The binder covers a mixed patch on a CpXC domain-containing protein from Atribacterota. Strands, short helices and loops all contribute, placing aromatic and aliphatic side chains among polar and charged ones.

The target sequence: MSVCEHIEFQCPSCNSSQTVEIWRSINTQENPELKKELFEGRVNVFHCLECDFEGSLPVDLLYHDVGNQFCVQFFPFEWVLDDKFIQRFRFQDGNVVFDLQKDILNLPAYLQNFQITFNMNEMIRYIIFLEKVLQAGKNR

The starting design, a 94-residue minibinder: MSALFFALFFLILDAEKEGYEVKTEGLEQFLIQEYRNYKAENDEDDEDIDIEEIFEKLRKKSGKKYNAKEIIKFLKENGVDEDFLGPLGHVDAL

Predicted starting complex, target first:
Amino acid sequence: MSVCEHIEFQCPSCNSSQTVEIWRSINTQENPELKKELFEGRVNVFHCLECDFEGSLPVDLLYHDVGNQFCVQFFPFEWVLDDKFIQRFRFQDGNVVFDLQKDILNLPAYLQNFQITFNMNEMIRYIIFLEKVLQAGKNR
Amino acid sequence: MSALFFALFFLILDAEKEGYEVKTEGLEQFLIQEYRNYKAENDEDDEDIDIEEIFEKLRKKSGKKYNAKEIIKFLKENGVDEDFLGPLGHVDAL
């Protein structure tokens, strides 16, 4: 499901407080229009109503393509410096795995092995790559 | 900071909507651990909530057959922090 919330955000340039809509999850089956918004750089981007400031909001975002069965997760890069965040992962056999992936929940494999990205442009580029690979497979 | 918790839980909700049967006992274990991590990170004892007792109440009420959405609703009704639930506290409005 696509999930949004409204938060109070203080503009870092002019200190005005504004309510902003942020997306935490995009489900392309329920909200195909959000893919366009993401690709055009409008998801989780703050535009100050009082001054010229704009910038990305430091929030995580899940992208779930239900039809093509893939997931891509964005985390703000600053979180890599947080030991509590890093401790949620394990390095195993040349791979990074989420600590809770296999033994607790009976999820489809593609839901357990989502790609992690640390930049919104990286997220978009990876989605395009997956779509190109999948399209090439259909043409074979 | 529970970013991986929300991502995984959104996927659990999507799996249930697509008809996959998610193991309820595994989900309880996952939520109990996430709540412990949340309390440890915040170093707070604001409410002496025993999340294991909340799950015992749910099992008595529902006979161990409940989904992820029902679990979130029940946690909210039994006073689990809105800061822990985050965006999940609004899932039943969708």
């Amino acid at each position: 499901m696509s999930v949004c919330e409204h938060i109070e955000f203080q503009c870092p340039s002019c200190n005005s407080s504004q309510t902003v809509e942020i997306w935490r999850s995009i489900n392309t089956q329920e909200n195909p229009e959000l893919k366009k918004e993401l690709f055009e750089g409008r998801v989780n981007v703050f535009h100050c109503l009082e001054c010229d400031f704009e910038g990305s909001l430091p929030v995580d975002l899940l992208y779930h393509d239900v039809g093509n069965q893939f997931c891509v997760q964005f985390f703000p890069f600053e979180w890599v410096l947080d030991d509590k965040f890093i401790q949620r992962f394990r390095f195993q056999d040349g791979n990074v795995v989420f600590d809770l992936q296999k033994d607790i929940l009976n999820l489809p494999a593609y839901l357990q092995n989502f790609q992690i990205t640390f930049n919104m442009n990286e997220m978009i580029r990876y989605i395009i790559f997956l779509e190109k690979v999948l399209q090439a497979g259909k043409n074979r | 900071m529970s970013a991986l918790f929300f991502a995984l839980f959104f996927l659990i909700l999507d799996a249930e909507k697509e008809g996959y049967e998610v193991k309820t006992e595994g989900l309880e274990q996952f939520l109990i651990q996430e709540y412990r991590n949340y309390k440890a990170e915040n170093d707070e004892d604001d409410e002496d909530i025993d999340i294991e007792e909340i799950f015992e109440k749910l099992r008595k009420k529902s006979g161990k057959k409940y989904n992820a959405k029902e679990i979130i609703k029940f946690l909210k009704e039994n006073g689990v922090d809105e800061d822990f639930l985050g965006p999940l506290g609004h899932v039943d409005a969708l």

Every structure here is computed, and every verdict on binding is a prediction from a modelled interface, not a measurement. Each candidate adds mutations to the reference, the best design so far. Mutated positions always belong to the binder.

Problem: Consider A to K at position 3, L to F at position 4 and P to K at position 87. Do they raise, lower or preserve predicted binding?

Solution: They lower it sharply. In the binder's opening loop, L4 rests against the target's F75, R88, F89 and F98, whereas F4 keeps only R88. K3 holds the target's W79 but loses F75, and K87, in helix 5, gives up proline's packing on the target's E5 and R24. The larger side chains seem to fit poorly.

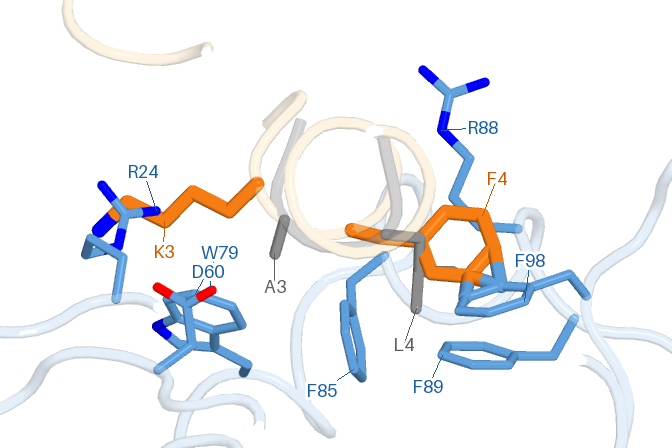
L to F at position 4 and A to K at position 3 near target W79, R88, F89 and F98, with old side chains gray, new ones orange and target residues blue. The close-ups each come from a single predicted structure, whose polar contacts are dashed; the discussion ignores those that don't recur across predictions.

Problem: How would L to R at position 8 and E to D at position 41 change the interaction?

Solution: They are predicted to strengthen it. In helix 1, position 8 trades hydrophobic contact with the target's F98 and L105 for a salt bridge to its D99. In helix 2, D41 settles against the target's K84, previously only grazed, and forms a backbone hydrogen bond. Either could help, and both enter the reference.

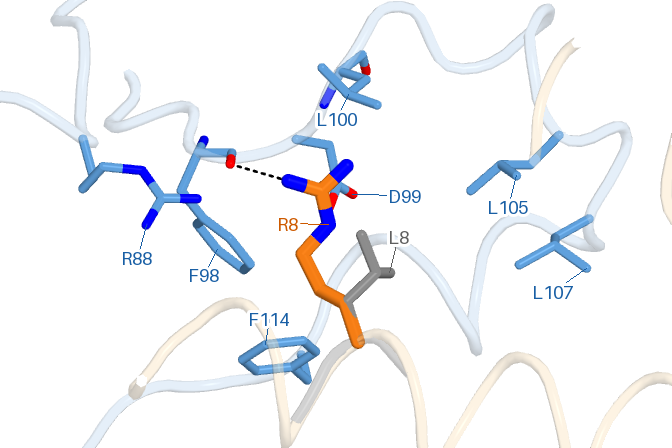
L to R at position 8, with target F98, D99 and L105.

Problem: What consequence do R to N at position 8 and F to M at position 30 have for binding?

Solution: Essentially none is predicted. N8 gives up the salt bridge but lies against the target's L100 and hydrogen-bonds to its K102. M30 reaches the target's Q101 and L105, where F30 has no lasting contact. Gains and losses may cancel, and the reference stays.

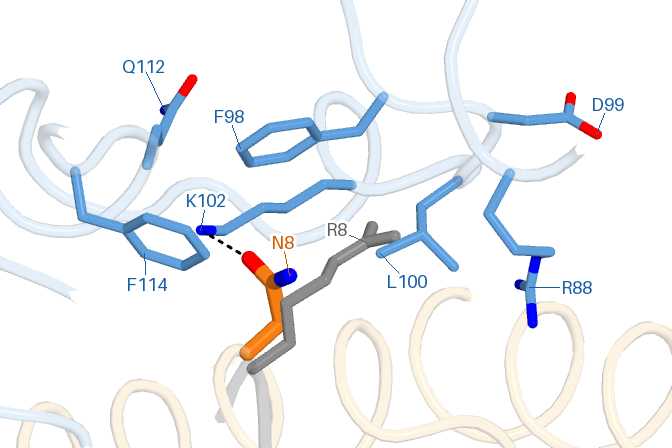
R to N at position 8, with target D99, L100 and K102.

Problem: Can a candidate with M to W at position 1 and E to V at position 18 out-bind the reference?

Solution: No, it is predicted to fall far short. The binder's M1 makes a backbone hydrogen bond with the target's R88, which W1 merely brushes. V18 cannot replace glutamate's hydrogen bond to the target's Y110 and scarcely reaches its V66. Polar contacts go, with little packing in return.

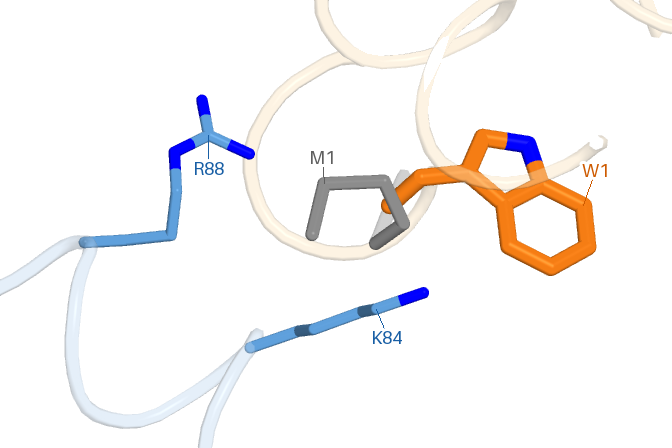
M to W at position 1, with target K84 and R88.

Problem: Consider F to M at position 6 and A to E at position 15. Does predicted binding rise, fall or hold?

Solution: It falls steeply, and the candidate has no reliable placement on the target. Both original residues make only glancing contact, F6 with the target's R24 and A15 with its L107 and L111. A charge beside those leucines may be costly, though that is a guess.

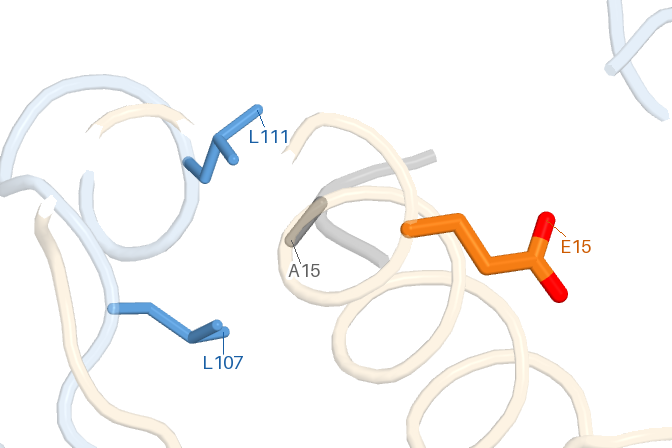
A to E at position 15, laid onto the earlier design's pose, with target L107 and L111.

Problem: How would L to N at position 13 and D to E at position 14 change the interaction?

Solution: They are expected to weaken it greatly, again leaving the pose uncertain. In the reference, L13 leans on the target's M1, while D14 hydrogen-bonds to that residue's backbone and to the target's N27 and H64. A longer acid could strain this network, and asparagine offers less hydrophobic surface than leucine.

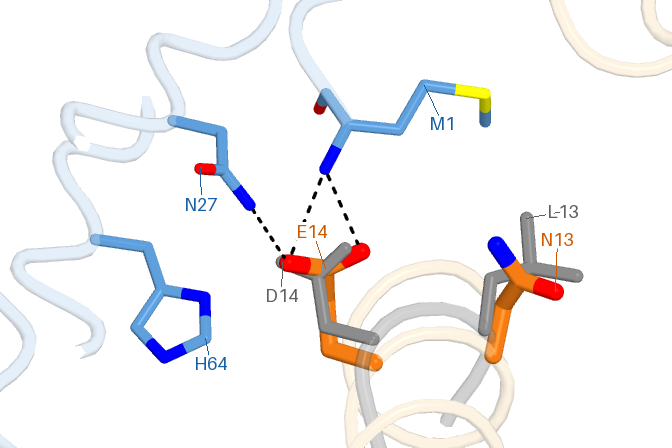
D to E at position 14 and L to N at position 13, with target M1, N27 and H64.

Problem: What do E to R at position 18 and V to L at position 22 do to binding?

Solution: Predicted binding becomes much weaker, with no dependable pose. The charge reversal replaces the glutamate that bonds to the target's Y110, and leucine enlarges a loop residue that skims its L105 and L107. The contacts cannot say which matters more.

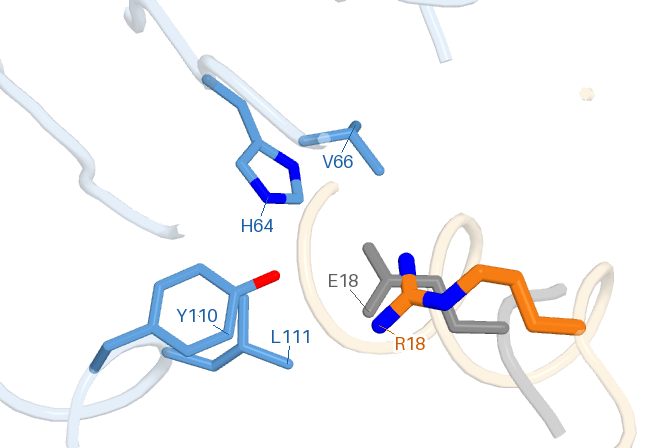
E to R at position 18, laid onto the earlier design's pose, with target V66 and Y110.

Problem: Can L to W at position 4, K to W at position 23 and A to R at position 40 beat the reference?

Solution: No, the prediction falls short. W4 exchanges the target's F75 for F85, and R40 finds no stable partner. The clearest loss is in the loop at position 23: lysine packs on the target's I104 and N106 and hydrogen-bonds to the backbone of D103 and L105, while tryptophan only grazes that stretch.

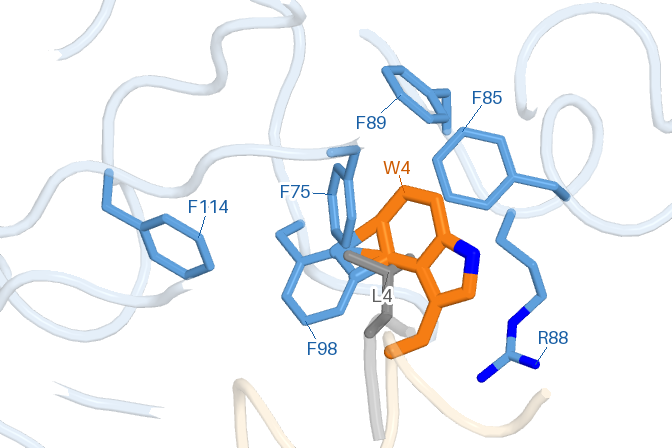
L to W at position 4, with target F75, F85, R88, F89 and F98.

Problem: Consider M to Q at position 1, A to G at position 3 and E to L at position 18. Do they raise, lower or preserve predicted binding?

Solution: They raise it. Q1 trades the backbone bond to the target's R88 for packing on its W79 and F85, although G3 largely lets go of F75 and W79. L18 loses the bond to the target's Y110 but packs on its V66, perhaps because leucine reaches farther than valine. The mutations carry forward together, their separate contributions unknown.

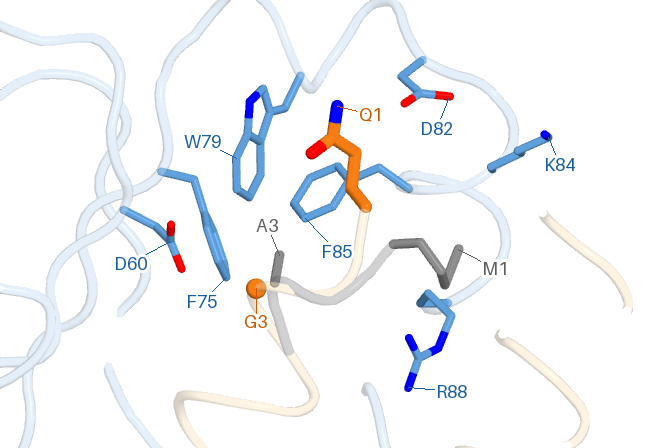
M to Q at position 1 and A to G at position 3, with target F75, W79, F85 and R88.

Problem: How would K to F at position 69 and P to Q at position 87 change the interaction?

Solution: They would weaken it considerably, the model predicts. K69, in helix 4, touches the target's M1, and P87 sits against its R24. Neither replacement keeps a persistent contact. As with lysine earlier, the result suggests that proline's compact ring suits this spot.

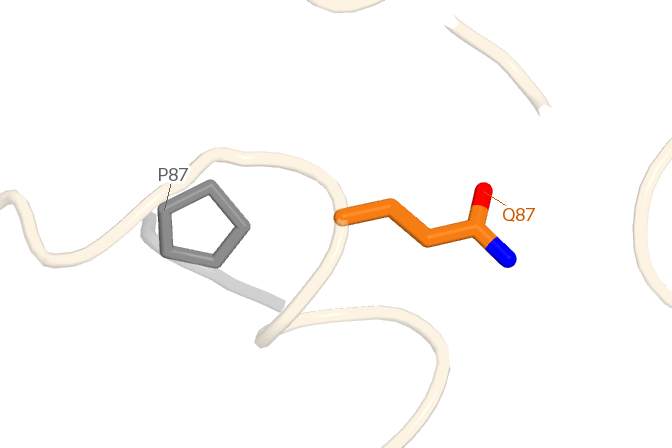
P to Q at position 87, with the old binder laid onto the new pose and no target residue close enough to draw.

Problem: What follows from F to Y at position 10 and L to F at position 11?

Solution: Predicted binding becomes far weaker. Both helix 1 residues normally press on the target's L62. Y10 loses that contact while keeping the target's V3, R24 and S25, and F11 loses its H64. An added hydroxyl and a wider ring may be too much for a close-fitting surface.

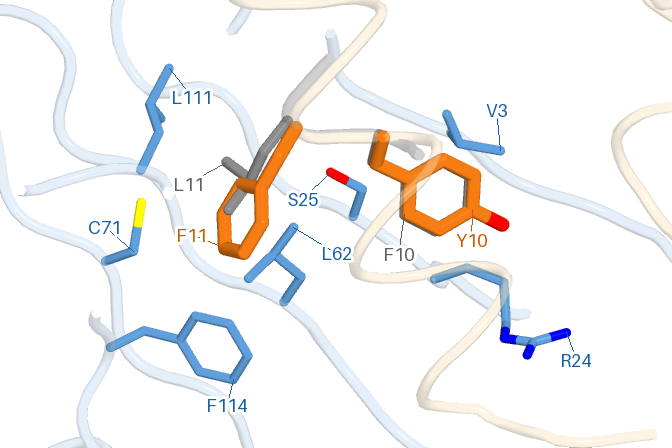
L to F at position 11 and F to Y at position 10, with target R24, L62, C71 and F114.

Problem: Can D to Y at position 14 with G to W at position 26 out-bind the reference?

Solution: No, it is predicted to trail badly and lacks a convincing pose. Tyrosine probably cannot reproduce aspartate's short-range hydrogen bonds to the target's M1, N27 and H64. Tryptophan also adds bulk in helix 2, where glycine passes close to the target's I104 and L105.

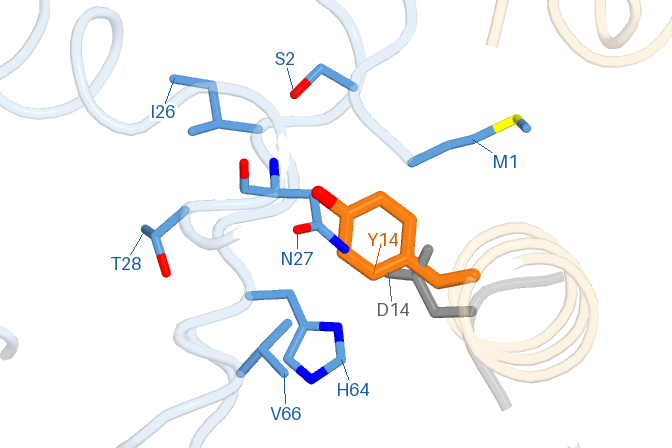
D to Y at position 14, laid onto the earlier design's pose, with target M1, N27 and H64.

Problem: Consider L to D at position 4 and D to E at position 41. Does predicted binding rise, fall or hold?

Solution: It rises. D4 abandons packing on the target's R88, F89, F98 and F114 for a salt bridge with R88. The binder's S2 gains a backbone hydrogen bond to that arginine, and its R8 bonds to the backbone of the target's Q112. The restored E41 loses the target's K84 and sits near the like charge of D82, so position 4 seems the likelier source of the gain. Both mutations join the reference.

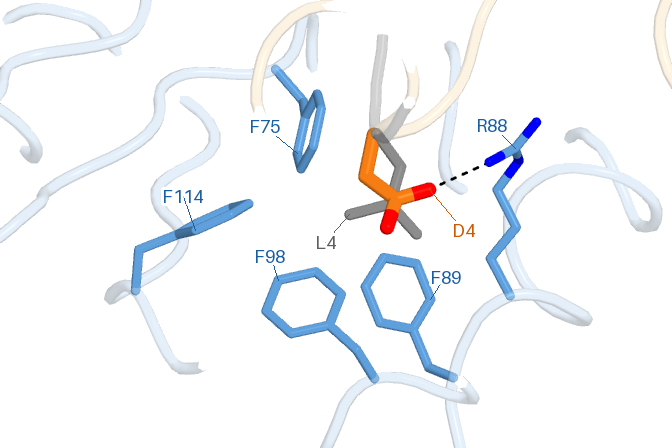
L to D at position 4, with target R88, F89, F98 and F114.

Problem: How would L to M at position 11 and Y to H at position 20 change the interaction?

Solution: They are predicted to weaken it. M11 keeps the target's L62, C71, L111 and F114 but, like phenylalanine, misses H64. The smaller ring of H20 holds the target's P108 and loses L111. Both changes appear to thin the packing.

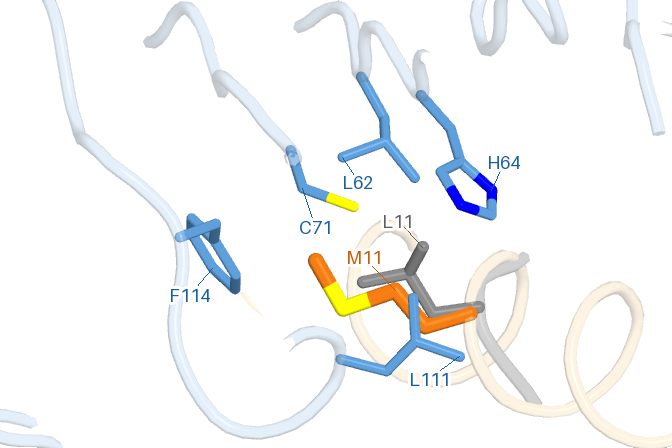
L to M at position 11, with target L62, H64, C71, L111 and F114.

Problem: What consequence do Q to Y at position 1 and A to P at position 7 have for binding?

Solution: It becomes much weaker in the prediction. Y1 keeps glutamine's packing partners and adds the target's K84, swapping a hydrogen bond with D82 for one with R88. P7 moves from the target's F114 to Q73 and F75, and the binder's S2 and D4 lose their bonds to R88. Proline, lacking a backbone NH, may distort the start of helix 1.

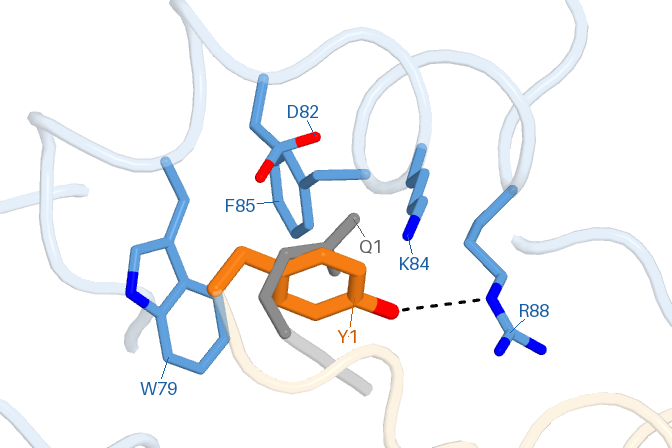
Q to Y at position 1, with target W79, D82, K84, F85 and R88.

Problem: Can F to Y at position 6 with I to F at position 12 outdo the reference?

Solution: No, the prediction is roughly a tie. Y6 remains at the fringe of the target's R24. F12 adds the target's L107 to isoleucine's contact with L105, but the binder's A15 loses L107, so packing seems merely redistributed. The reference stands.

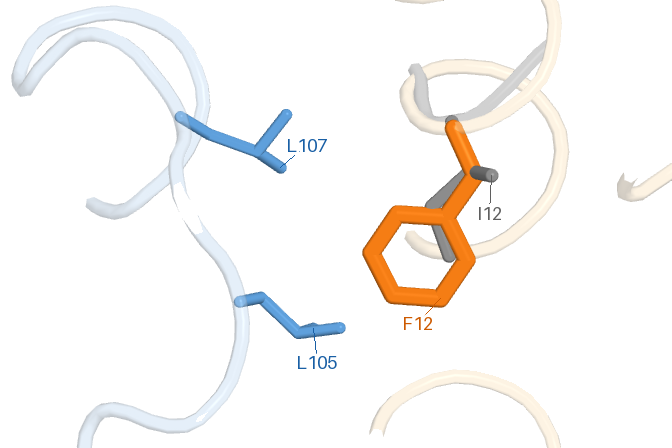
I to F at position 12, with target L105 and L107.

Problem: Consider L to F at position 11 and L to I at position 13. Do they raise, lower or preserve predicted binding?

Solution: They lower it markedly. I13 sits more firmly on the target's M1, but F11 again misses its H64, and the binder's A7 slips off the target's F114. The repeated pattern points toward position 11, although it is never changed alone.

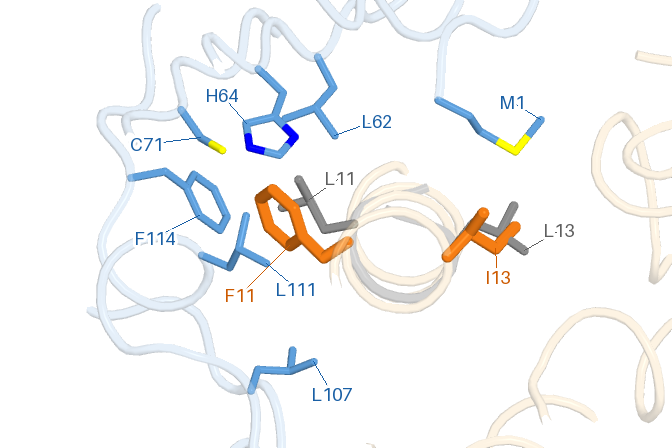
L to F at position 11 and L to I at position 13, with target M1, L62, H64 and F114.

Problem: How would R to W at position 8 and D to E at position 14 change the interaction?

Solution: They are expected to weaken it greatly. W8 keeps the target's F98, L100 and F114 and spreads onto Q101, I104 and L107, but loses arginine's hydrogen bond to the Q112 backbone. E14 retains aspartate's hydrogen bonds, while the binder's Q1 leaves the target's W79 and D82. These shifts do not fully explain so large a drop.

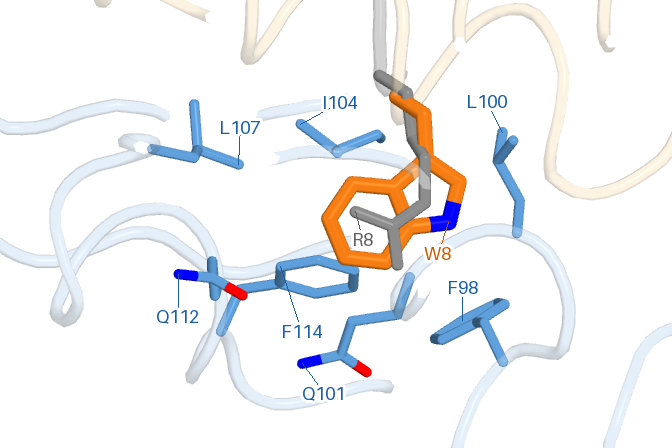
R to W at position 8, with target F98, L100, I104, Q112 and F114.

The best design overall carries Q1, G3, D4, R8 and L18, with position 41 back at glutamate. Its modelled interface is confident, and its predicted binding is far better than the start's.

The final sequence: QSGDFFARFFLILDAEKLGYEVKTEGLEQFLIQEYRNYKAENDEDDEDIDIEEIFEKLRKKSGKKYNAKEIIKFLKENGVDEDFLGPLGHVDAL

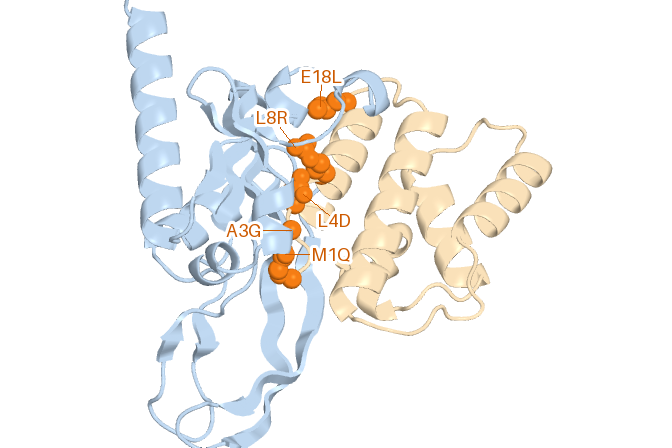
The whole final complex, target pale blue and binder pale orange, with side chains that differ from the start as orange spheres.

The predictions favor an interface carried by the binder's helix 1. It keeps F10 on the target's V3, R24, S25 and L62, a leucine at position 11 that reaches H64 as well as L111 and F114, and a short acid at position 14 bonding to M1, N27 and H64. Alanines at positions 7 and 15 and leucine at 18 extend the packing, while R8 combines it with a hydrogen bond, although a candidate with asparagine there ties.

Around that core, the predictions favor the binder's Q1 against the target's W79, D82 and F85, and its acids D4 and E34 pairing with the target's R88. They also favor keeping the binder's Y20 and K23 along the target's stretch from I104 to L111, and its P87 by the target's R24. Since mutations arrive in groups, the cautions are inferences: avoid aromatic bulk at binder positions 1, 4, 8 and 23, replacements at 11, 14 and 87, proline at 7 and charge at 15.